# Shaping a minibinder for formamidopyrimidine-DNA glycosylase

The starting design is a 63-residue minibinder with three helices, two of which do most of the work against its target, the DNA repair enzyme formamidopyrimidine-DNA glycosylase from the Patescibacteria group.

Target sequence: MPELPEVETIRQNLQKSIVGKKIKDVEIRLPKVFQGNKAQIVGKTIEGVERRGKILIIKLSSYKNLLIHFKLTGQLVWVPTAGEQVTLGHPIPFAGSQLPAKTTHVIFEIDGGKLFYNDLRQFGWIKIMANGKWQMANEIKNLGPEPFDKEFTVEYLQQIFAKTSKPIKLVLMDQEKIAGIGNIYANEALVEAGIDPRKPAKQLNNETIEQLRQSILKVLEDGLKYGGSSAEDEAYVKPTGEPGSYQEHFRVYQRAGQKCLKCGGIIKRIELAGRGTFFCPRCQK

Starting binder: SLRAEILNLGIEIVKYVTDGELEEFLFELGKIPYGTPAEQRALIRWLRRARAQAKRNYRRRHQ

The predicted pose of the binder on its target:
């Protein structure tokens, strides 16, 4: 599941791999995932790669942009003419090994290689948008501050938490309140802060809110460190919770029945708003 | 082929799961090695069990 650290890792890899190159052609194999006329982008040069929350933005010459949301199963595979391919996004066994795959829906022919968009569930999307329009798109304009933004202050969090009795975990995952936190990092931040995920957001006092703010930054920094700098040639690419990835450093996520790293108590799983919620009942109040 | 079967099972499973079930499925899938044919056959067996569970959960939600 691409959250802020995973999408930022994708951004950094694409920035190195495709910036300065021209889109020669686009093959749209599944029109429902691609919004816009490919003629608007064929012949354009890739000028940069940006991110807003969980949305990737590929900036093109002539004031065009490609916006990409991976959802749960979206994936990009960069296959250079020379050198090793790079799979970006959630690794699915063999989805990127023989391309185009059955799950490949869009192919960008680019100077020096091809960029494949794969999606098992087909819920991700690609949109062409002009400068100025993409900033006003509903998916962008309604996003809250990102945790690394200057606007992500204790005062901001006090304001949004005071307005709701929803469980704090659900407020953290609300992209209109805080952009880029999903299920994994919400679970991880709450154990780091010692907060019960079910606690109504308005019950957090100022000291707890500052603890939570610091804990959010810490778990996202860990996510960037372990998943963002990519193993040399495999950024978030393999079916691996394996070496050098953030999943080896999970505090609670997917560790139900295992010992809490802080106190040795047993990690519990509940379902909260249809999502797996993992916490230590002894550490989190 | 083993590779095609694995991919086809994955495509099928994701049709029957909620977002929460899918997150857990994808995480567990990522722990399973598949570099050798023996590992690929073991992965296929796991995927078939996951498919059966996903279909049971789906039917329970829809009566």
């Amino acid at each position: 599941m691409p959250e802020l650290p995973e999408v930022e890792t994708i951004r950094q890899n694409l920035q190195k791999s495709i910036v300065g190159k021209k889109i020669k052609d686009v093959e749209i194999r599944l029109p429902k995932v691609f919004q816009g006329n490919k003629a608007q982008i064929v012949g354009k040069t890739i000028e940069g790669v940006e991110r807003r929350g969980k949305i990737l933005i590929i900036k093109l010459s002539s004031y065009k942009n490609l916006l990409i949301h991976f959802k749960l199963t979206g994936q990009l595979v960069w296959v250079p003419t020379a050198g090793e391919q790079v799979t970006l996004g959630h690794p699915i066994p063999f989805a990127g090994s023989q391309l185009p795959a059955k799950t490949t829906h869009v192919i960008f022919e680019i100077d020096g290689g091809k960029l494949f968009y794969n999606d098992l569930r087909q819920f991700g999307w690609i949109k062409i948008m002009a400068n100025g329009k993409w900033q006003m798109a509903n998916e962008i304009k309604n996003l809250g501050p990102e945790p690394f933004d200057k606007e992500f202050t204790v005062e901001y969090l006090q304001q949004i938490f005071a307005k709701t009795s929803k469980p704090i975990k659900l407020v953290l995952m609300d992209q209109e309140k805080i952009a880029g936190i999903g299920n994994i990092y919400a679970n991880e931040a709450l154990v780091e802060a010692g907060i019960d995920p079910r606690k109504p957001a308005k019950q957090l006092n100022n000291e707890t809110i500052e603890q939570l703010r610091q804990s959010i930054l810490k778990v996202l920094e860990d996510g960037l460190k372990y998943g963002g700098s990519s193993a040399e040639d495999e950024a978030y690419v393999k079916p691996t919770g394996e070496p050098g990835s953030y999943q080896e450093h999970f505090r609670v996520y997917q560790r139900a029945g295992q010992k809490c790293l802080k106190c040795g108590g047993i990690i519990k799983r509940i379902e909260l708003a249809g999502r797996g919620t993992f916490f230590c009942p002894r550490c989190q109040k | 082929s083993l590779r095609a079967e694995i991919l086809n099972l994955g495509i099928e499973i994701v049709k029957y799961v909620t977002d929460g079930e899918l997150e857990e499925f994808l995480f567990e899938l990522g722990k399973i090695p598949y570099g050798t044919p023996a590992e690929q056959r073991a992965l296929i067996r796991w995927l078939r069990r996951a498919r059966a569970q996903a279909k049971r959960n789906y039917r329970r939600r829809h009566q």

The binder's first helix lies along the target's loops, reaching Pro93, Phe94, Lys102, Thr103, Leu120 and Arg121. Its second helix rests against the target's Leu72, His90 and Phe250, while the binder's Asp19, Glu23 and Glu24 form salt bridges with the target's Arg121, Arg275 and Arg269, respectively.

All structures and binding effects here are predicted by computation, and none has been measured. Each variant is built on the running best and compared with it.

## 1. What do A4E and V17S do?

The variant ranks better and becomes the running best. Neither site explains why: position 4 in the first helix has no lasting target contact, and loop residue Ser17 only grazes the target's Arg121, as valine did. Elsewhere, the binder's Leu7 and Asp19 gain contacts with the target's Thr103 and Arg275, respectively, suggesting slightly improved seating.

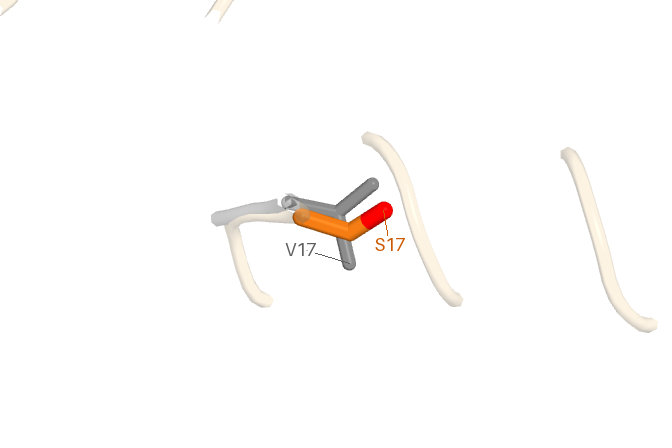
V17S, with no target residue close enough to draw; close-ups show old side chains in gray, new ones in orange and target residues in blue. Only one of the repeated predictions is pictured each time, with dashes for its possible hydrogen bonds; only those that persist from model to model count as bonds in the text.

## 2. How do L7N and L26Y fare?

Together they rank far worse, and the binder can no longer be placed reliably. Leu7 lay against the target's Ala95, Lys102 and Thr103, and Leu26, in the second helix, against its His90. Asparagine offers less nonpolar surface and tyrosine needs more room, so either could be responsible.

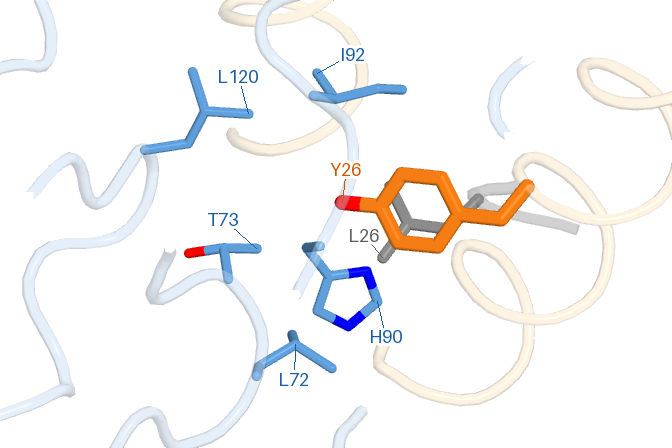
L26Y with the target's Leu72, Thr73, His90, Ile92 and Leu120.

## 3. What happens with S17D?

This single mutation ranks far worse, leaving the binding position uncertain. Ser17 only brushed the target's Arg121, so the contacts offer little explanation. A negative charge might disturb the binder's loop near its own Asp19.

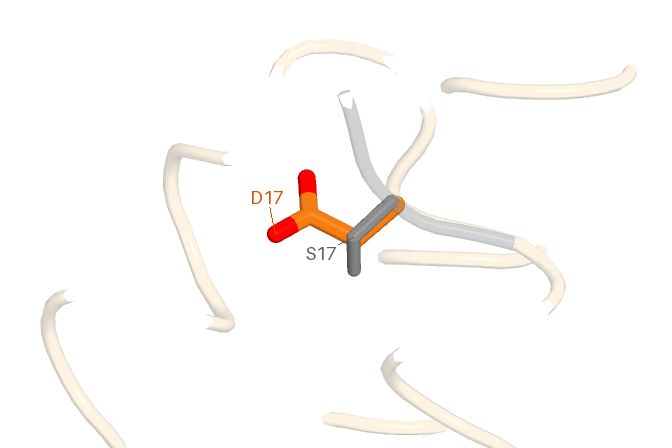
S17D overlaid on the earlier design's pose, with no target residue close enough to draw.

## 4. What about L26K, P33W and Q40N?

The result is a far worse ranking, with no dependable binding arrangement. Lysine puts a charge where Leu26 met the target's His90, and asparagine shortens the third-helix side chain that reached its Phe94. Loop residue Pro33 had no stable target contact, though replacing it with bulky tryptophan could also matter.

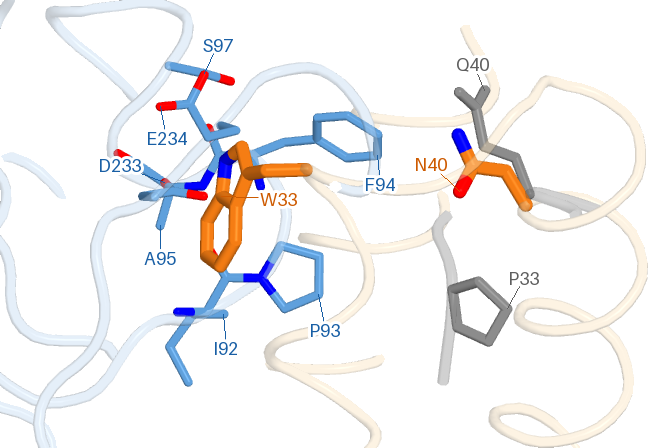
P33W and Q40N overlaid on the earlier pose, with target residues including Pro93, Phe94 and Ala95.

## 5. Where do R3E and E39Q lead?

They rank far worse, and the prediction finds no convincing placement. Arg3 rested against the target's Phe94 and Gln98, whereas Glu39, in the third helix, made no regular contact. Arginine suits an aromatic ring better than glutamate does, making R3E the likelier, though unproven, cause.

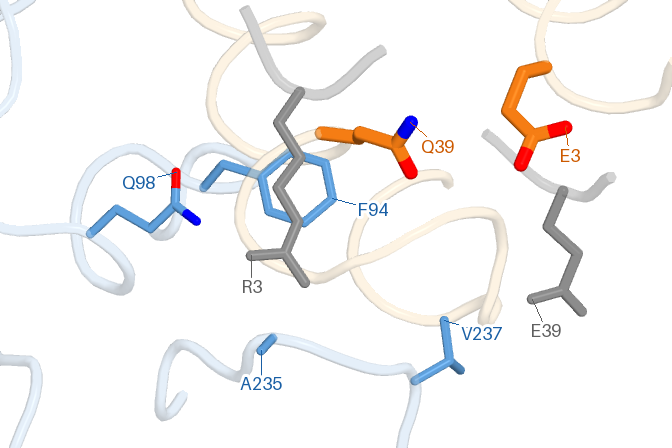
R3E and E39Q overlaid on the earlier pose, with the target's Phe94, Gln98, Ala235 and Val237.

## 6. What comes of S17K and L29G?

The variant ranks about the same, so the running best stays. Lys17 makes no lasting target contact, and glycine gives up most of Leu29's hold on the target's Pro93. The binder shifts, losing contacts with the target's Phe94 and Arg275. Its Glu23 gains a hydrogen bond to the target's Tyr253 but approaches the like-charged target Glu3. Gains and losses may cancel.

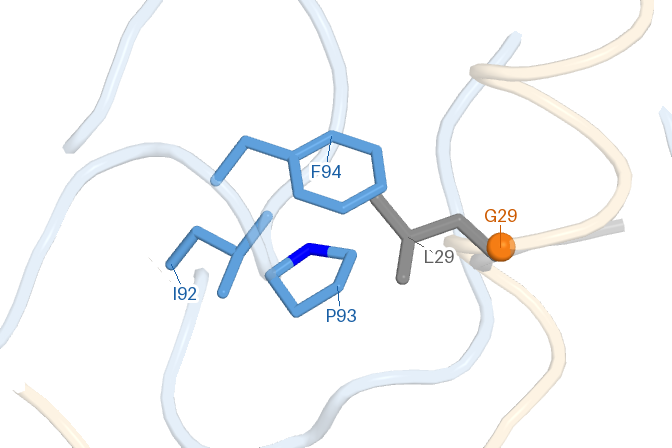
L29G with the target's Ile92, Pro93 and Phe94.

## 7. How do E24D, P33N and Q53E compare?

This combination ranks better, and all three mutations carry forward. In the second helix, Asp24 keeps the salt bridge to the target's Arg269 and adds a hydrogen bond to its Gln254, so the shorter acid seems well placed to serve both. Positions 33 and 53 lack steady target contacts before and after, but indirect contributions remain possible.

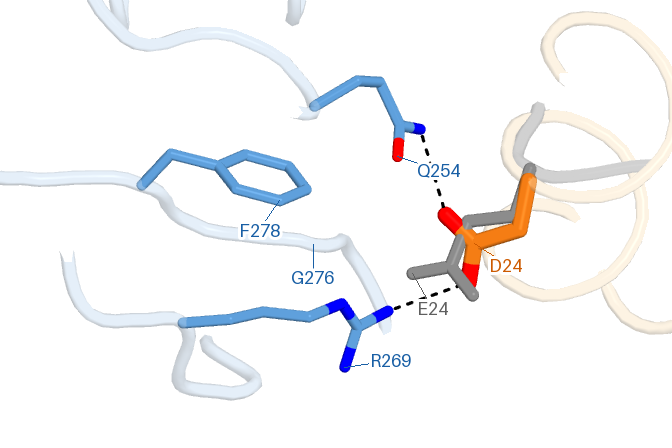
E24D with the target's Gln254, Arg269, Gly276 and Phe278.

## 8. What do R3K, I11L and V14I change?

These first-helix mutations rank far worse. Ile11 fitted against the target's Lys102 and Thr103, but leucine, branching farther out, only skims the surface. The binder's Leu7 also loses the target's Thr103, and its Glu23 fits less closely against the target's Asn183. Lys3 reaches the target's Phe94 and Ile14 adds its Ile92, yet these gains apparently cannot compensate. Even conservative swaps can unsettle a close fit.

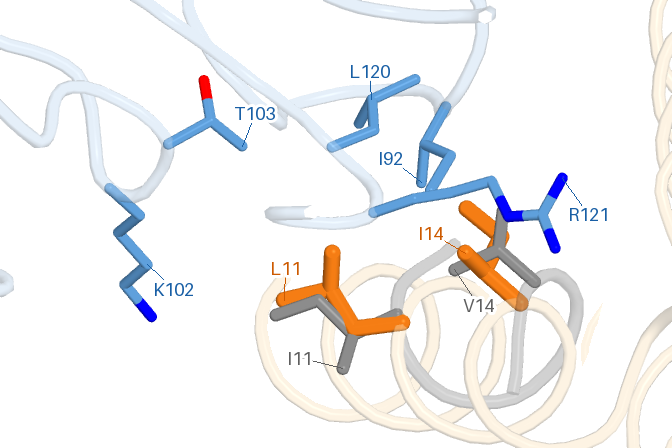
V14I and I11L with the target's Ile92, Lys102, Thr103, Leu120 and Arg121.

## 9. What follows from I11A, E23L and Y34R?

The ranking is far worse, and no reliable complex emerges. Alanine trims the side chain that met the target's Lys102 and Thr103. Leucine cannot reproduce Glu23's hydrogen bond to the target's Asn183 or salt bridge to its Arg275. Arginine replaces the loop tyrosine that lay against the target's Pro93 and hydrogen-bonded to its backbone. Any of these could contribute.

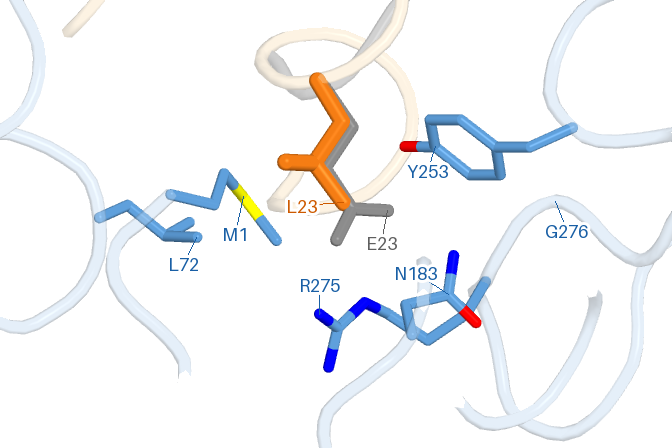
E23L overlaid on the earlier pose, with target residues including Asn183, Tyr253 and Arg275.

## 10. How do V14Y, T18W and E23S turn out?

They rank far worse, with the binder's placement in doubt. Large rings replace Val14, which nestled against the target's Leu120 and Arg121, and loop residue Thr18, which grazed the same arginine. Crowding is plausible, as is the loss of Glu23's charge opposite the target's Arg275.

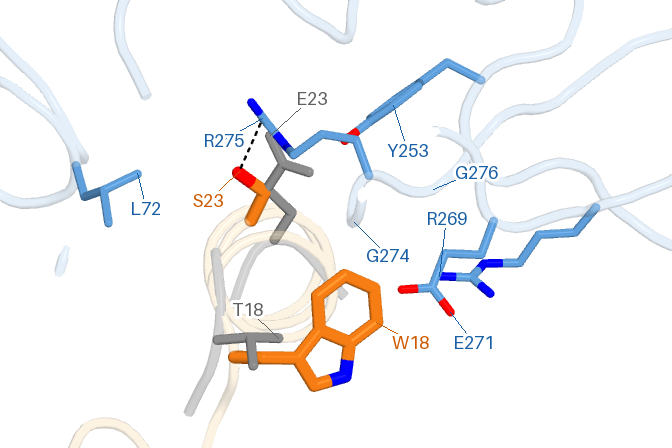
E23S and T18W with target residues including Leu72, Tyr253 and Arg275.

## 11. What is the effect of Y34F and L47F?

The pair ranks worse. Phe34 touches the target's Pro93, Phe94, Pro239 and Thr240, but lacks the hydroxyl that could bond to the Pro93 backbone. In the third helix, Phe47 loses leucine's faint contact with the target's Phe94. Broader contact at position 34 does not secure an improvement.

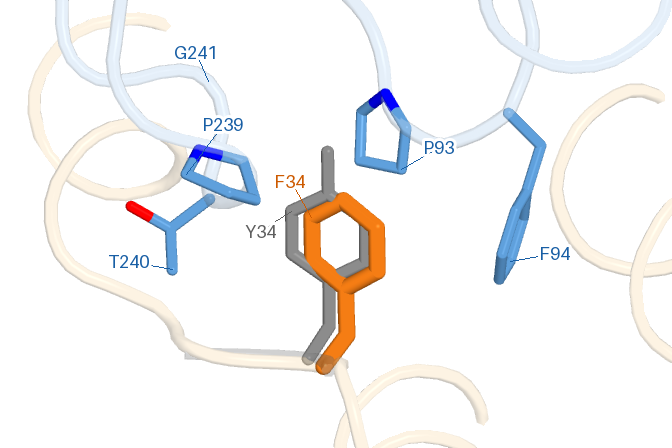
Y34F with the target's Pro93, Phe94, Pro239, Thr240 and Gly241.

## 12. What about D19N, G20Q and L26I?

This second-helix variant ranks worse. Asn19 reduces the salt bridge with the target's Arg121 to a hydrogen bond, and Ile26 only brushes the target, as leucine did. Gln20 adds a hydrogen bond to the target's Gly276 backbone, while the binder's Glu23 gains one to the target's Tyr253 but loosens against its Asn183. The lost charge pairing may outweigh the additions.

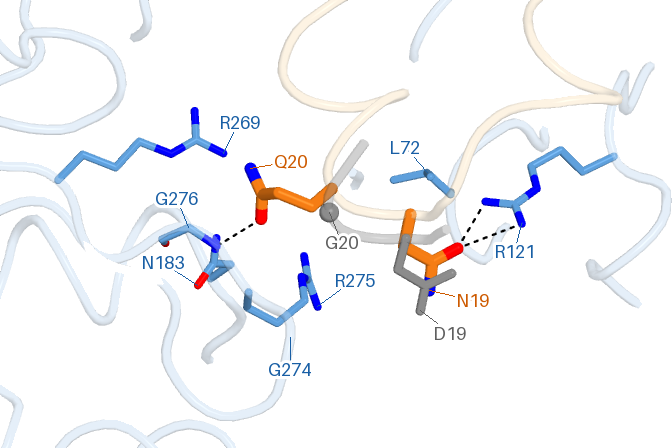
G20Q and D19N with target residues including Arg121, Arg275 and Gly276.

## 13. What does G10L do?

It ranks better and joins the running best. Gly10, in the first helix, scarcely reached the target's Phe94 and Leu120, whereas leucine settles against its Pro93 and Leu120. The binder's Leu26 also regains contact with the target's His90. With only one mutation, the credit is clear: leucine probably fills a nonpolar gap, and it favors a helix more than glycine does.

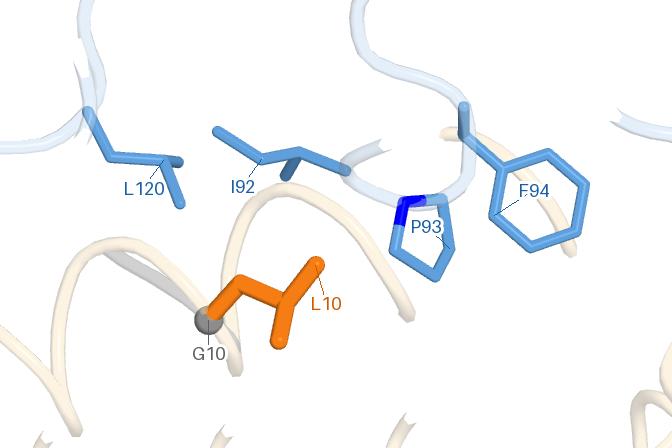
G10L with the target's Ile92, Pro93, Phe94 and Leu120.

## 14. How do E23I and F27W fare?

The variant ranks far worse and has no trustworthy predicted position. Isoleucine cannot supply Glu23's polar links to the target's Asn183 and Arg275. Tryptophan may also be too large where Phe27, a helical turn away, met the target's Phe250 and Gln254.

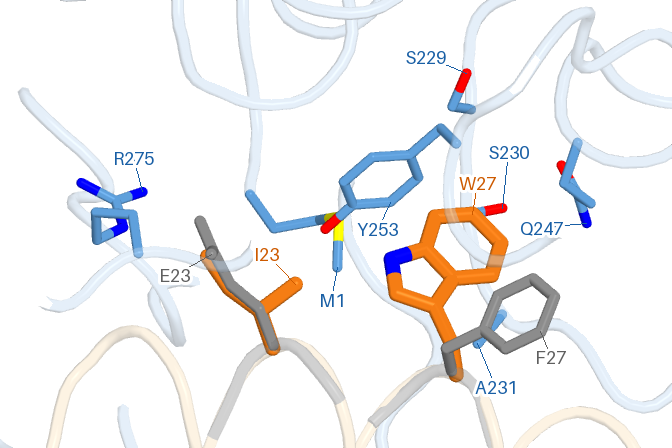
E23I and F27W overlaid on the earlier pose, with target residues including Gln247, Tyr253 and Arg275.

## 15. What happens with R3L, L29D and L43E?

These rank far worse, and the binding arrangement becomes uncertain. Arg3 rested on the target's Phe94 and Leu29 on its Pro93, a poor partner for aspartate. Leu43 had no steady target contact in the running best, but a charge there could disrupt the binder's own helical packing.

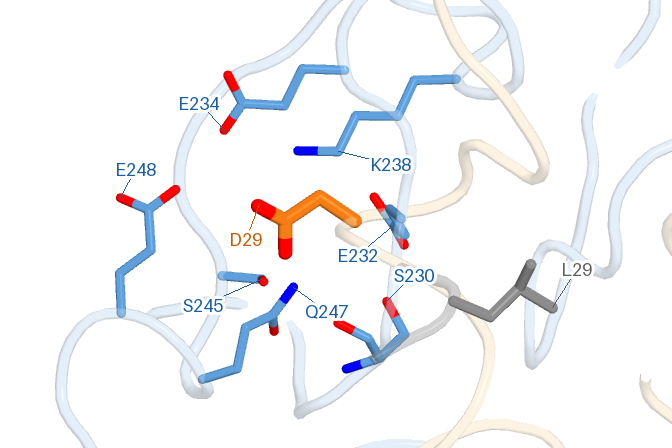
L29D overlaid on the earlier pose, with target residues including Glu232, Glu234 and Lys238.

## 16. Where do I11E and E23D lead?

They lead to a worse ranking. Glu11 forms a salt bridge with the target's Lys102 but gives up isoleucine's snug fit there and against its Thr103. Asp23 still pairs with the target's Arg275 but no longer reaches its Asn183. Despite new contacts elsewhere, charge pairing alone seems insufficient.

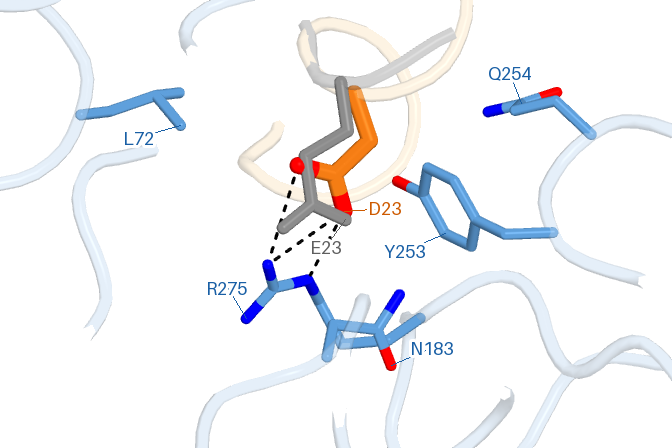
E23D with the target's Leu72, Asn183, Tyr253, Gln254 and Arg275.

## 17. What comes of I6V and Y34F?

The variant ranks worse. The smaller Val6 still meets the target's Phe94, while Phe34 keeps the target's Pro93 and Phe94 but loses its Val237. The binder's Leu2 gains contact with that same Phe94 as its Gln40 lets go. Tyr34 shows no hydrogen bond in this running best, so a poorer fit is the more plausible explanation.

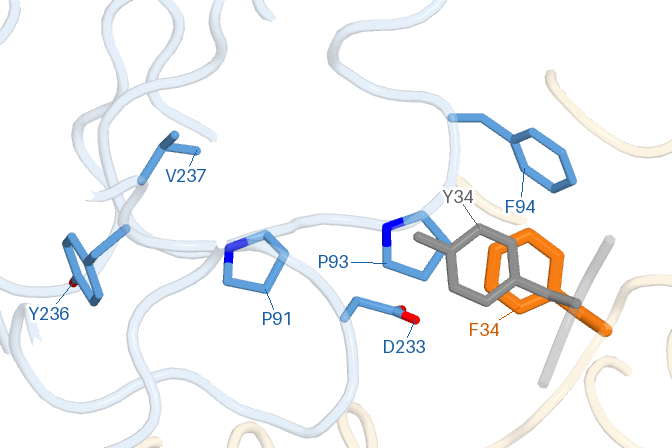
Y34F with target residues including Pro93, Phe94 and Val237.

## What this target wants

The best design overall comes from variant 13 and carries A4E, G10L, V17S, E24D, P33N and Q53E. It ranks far better than the start, with a confidently predicted interface.

Final binder: SLREEILNLLIEIVKYSTDGELEDFLFELGKINYGTPAEQRALIRWLRRARAEAKRNYRRRHQ

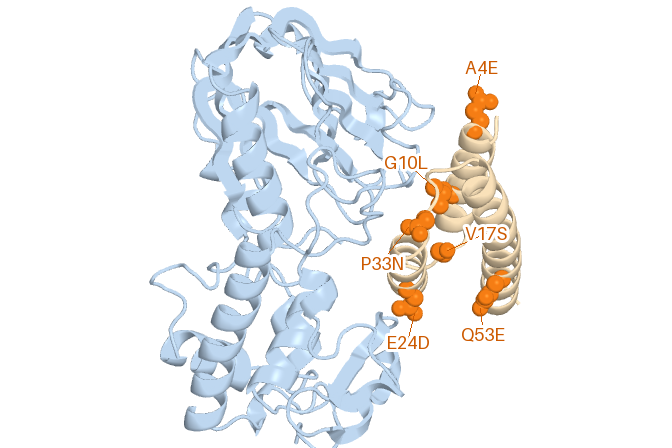
The final complex, with the target in pale blue, the binder in pale orange and side chains that differ from the start as orange spheres.

Along the binder's first helix, the predictions favor closely fitted nonpolar side chains: Ile6, Leu7, Ile11, Val14 and especially Leu10, against the target's Pro93 and Leu120. The binder's Arg3 and Tyr34 help cover the target's Phe94, while its Asn8 hydrogen-bonds to the target's Lys102.

On the second helix, they favor acids of suitable length: Asp19 for the target's Arg121, Glu23 for its Asn183 and Arg275, and Asp24 for its Gln254 and Arg269. The binder's Leu22, Leu26 and Phe27 provide the surrounding nonpolar contact.

The predictions disfavor aspartate at binder position 17. They also argue against neutralizing the binder's Asp19, replacing its Ile11, Glu23, Leu26 or Tyr34, and adding bulky rings at tight sites, although those lessons come from combined mutations and are less certain.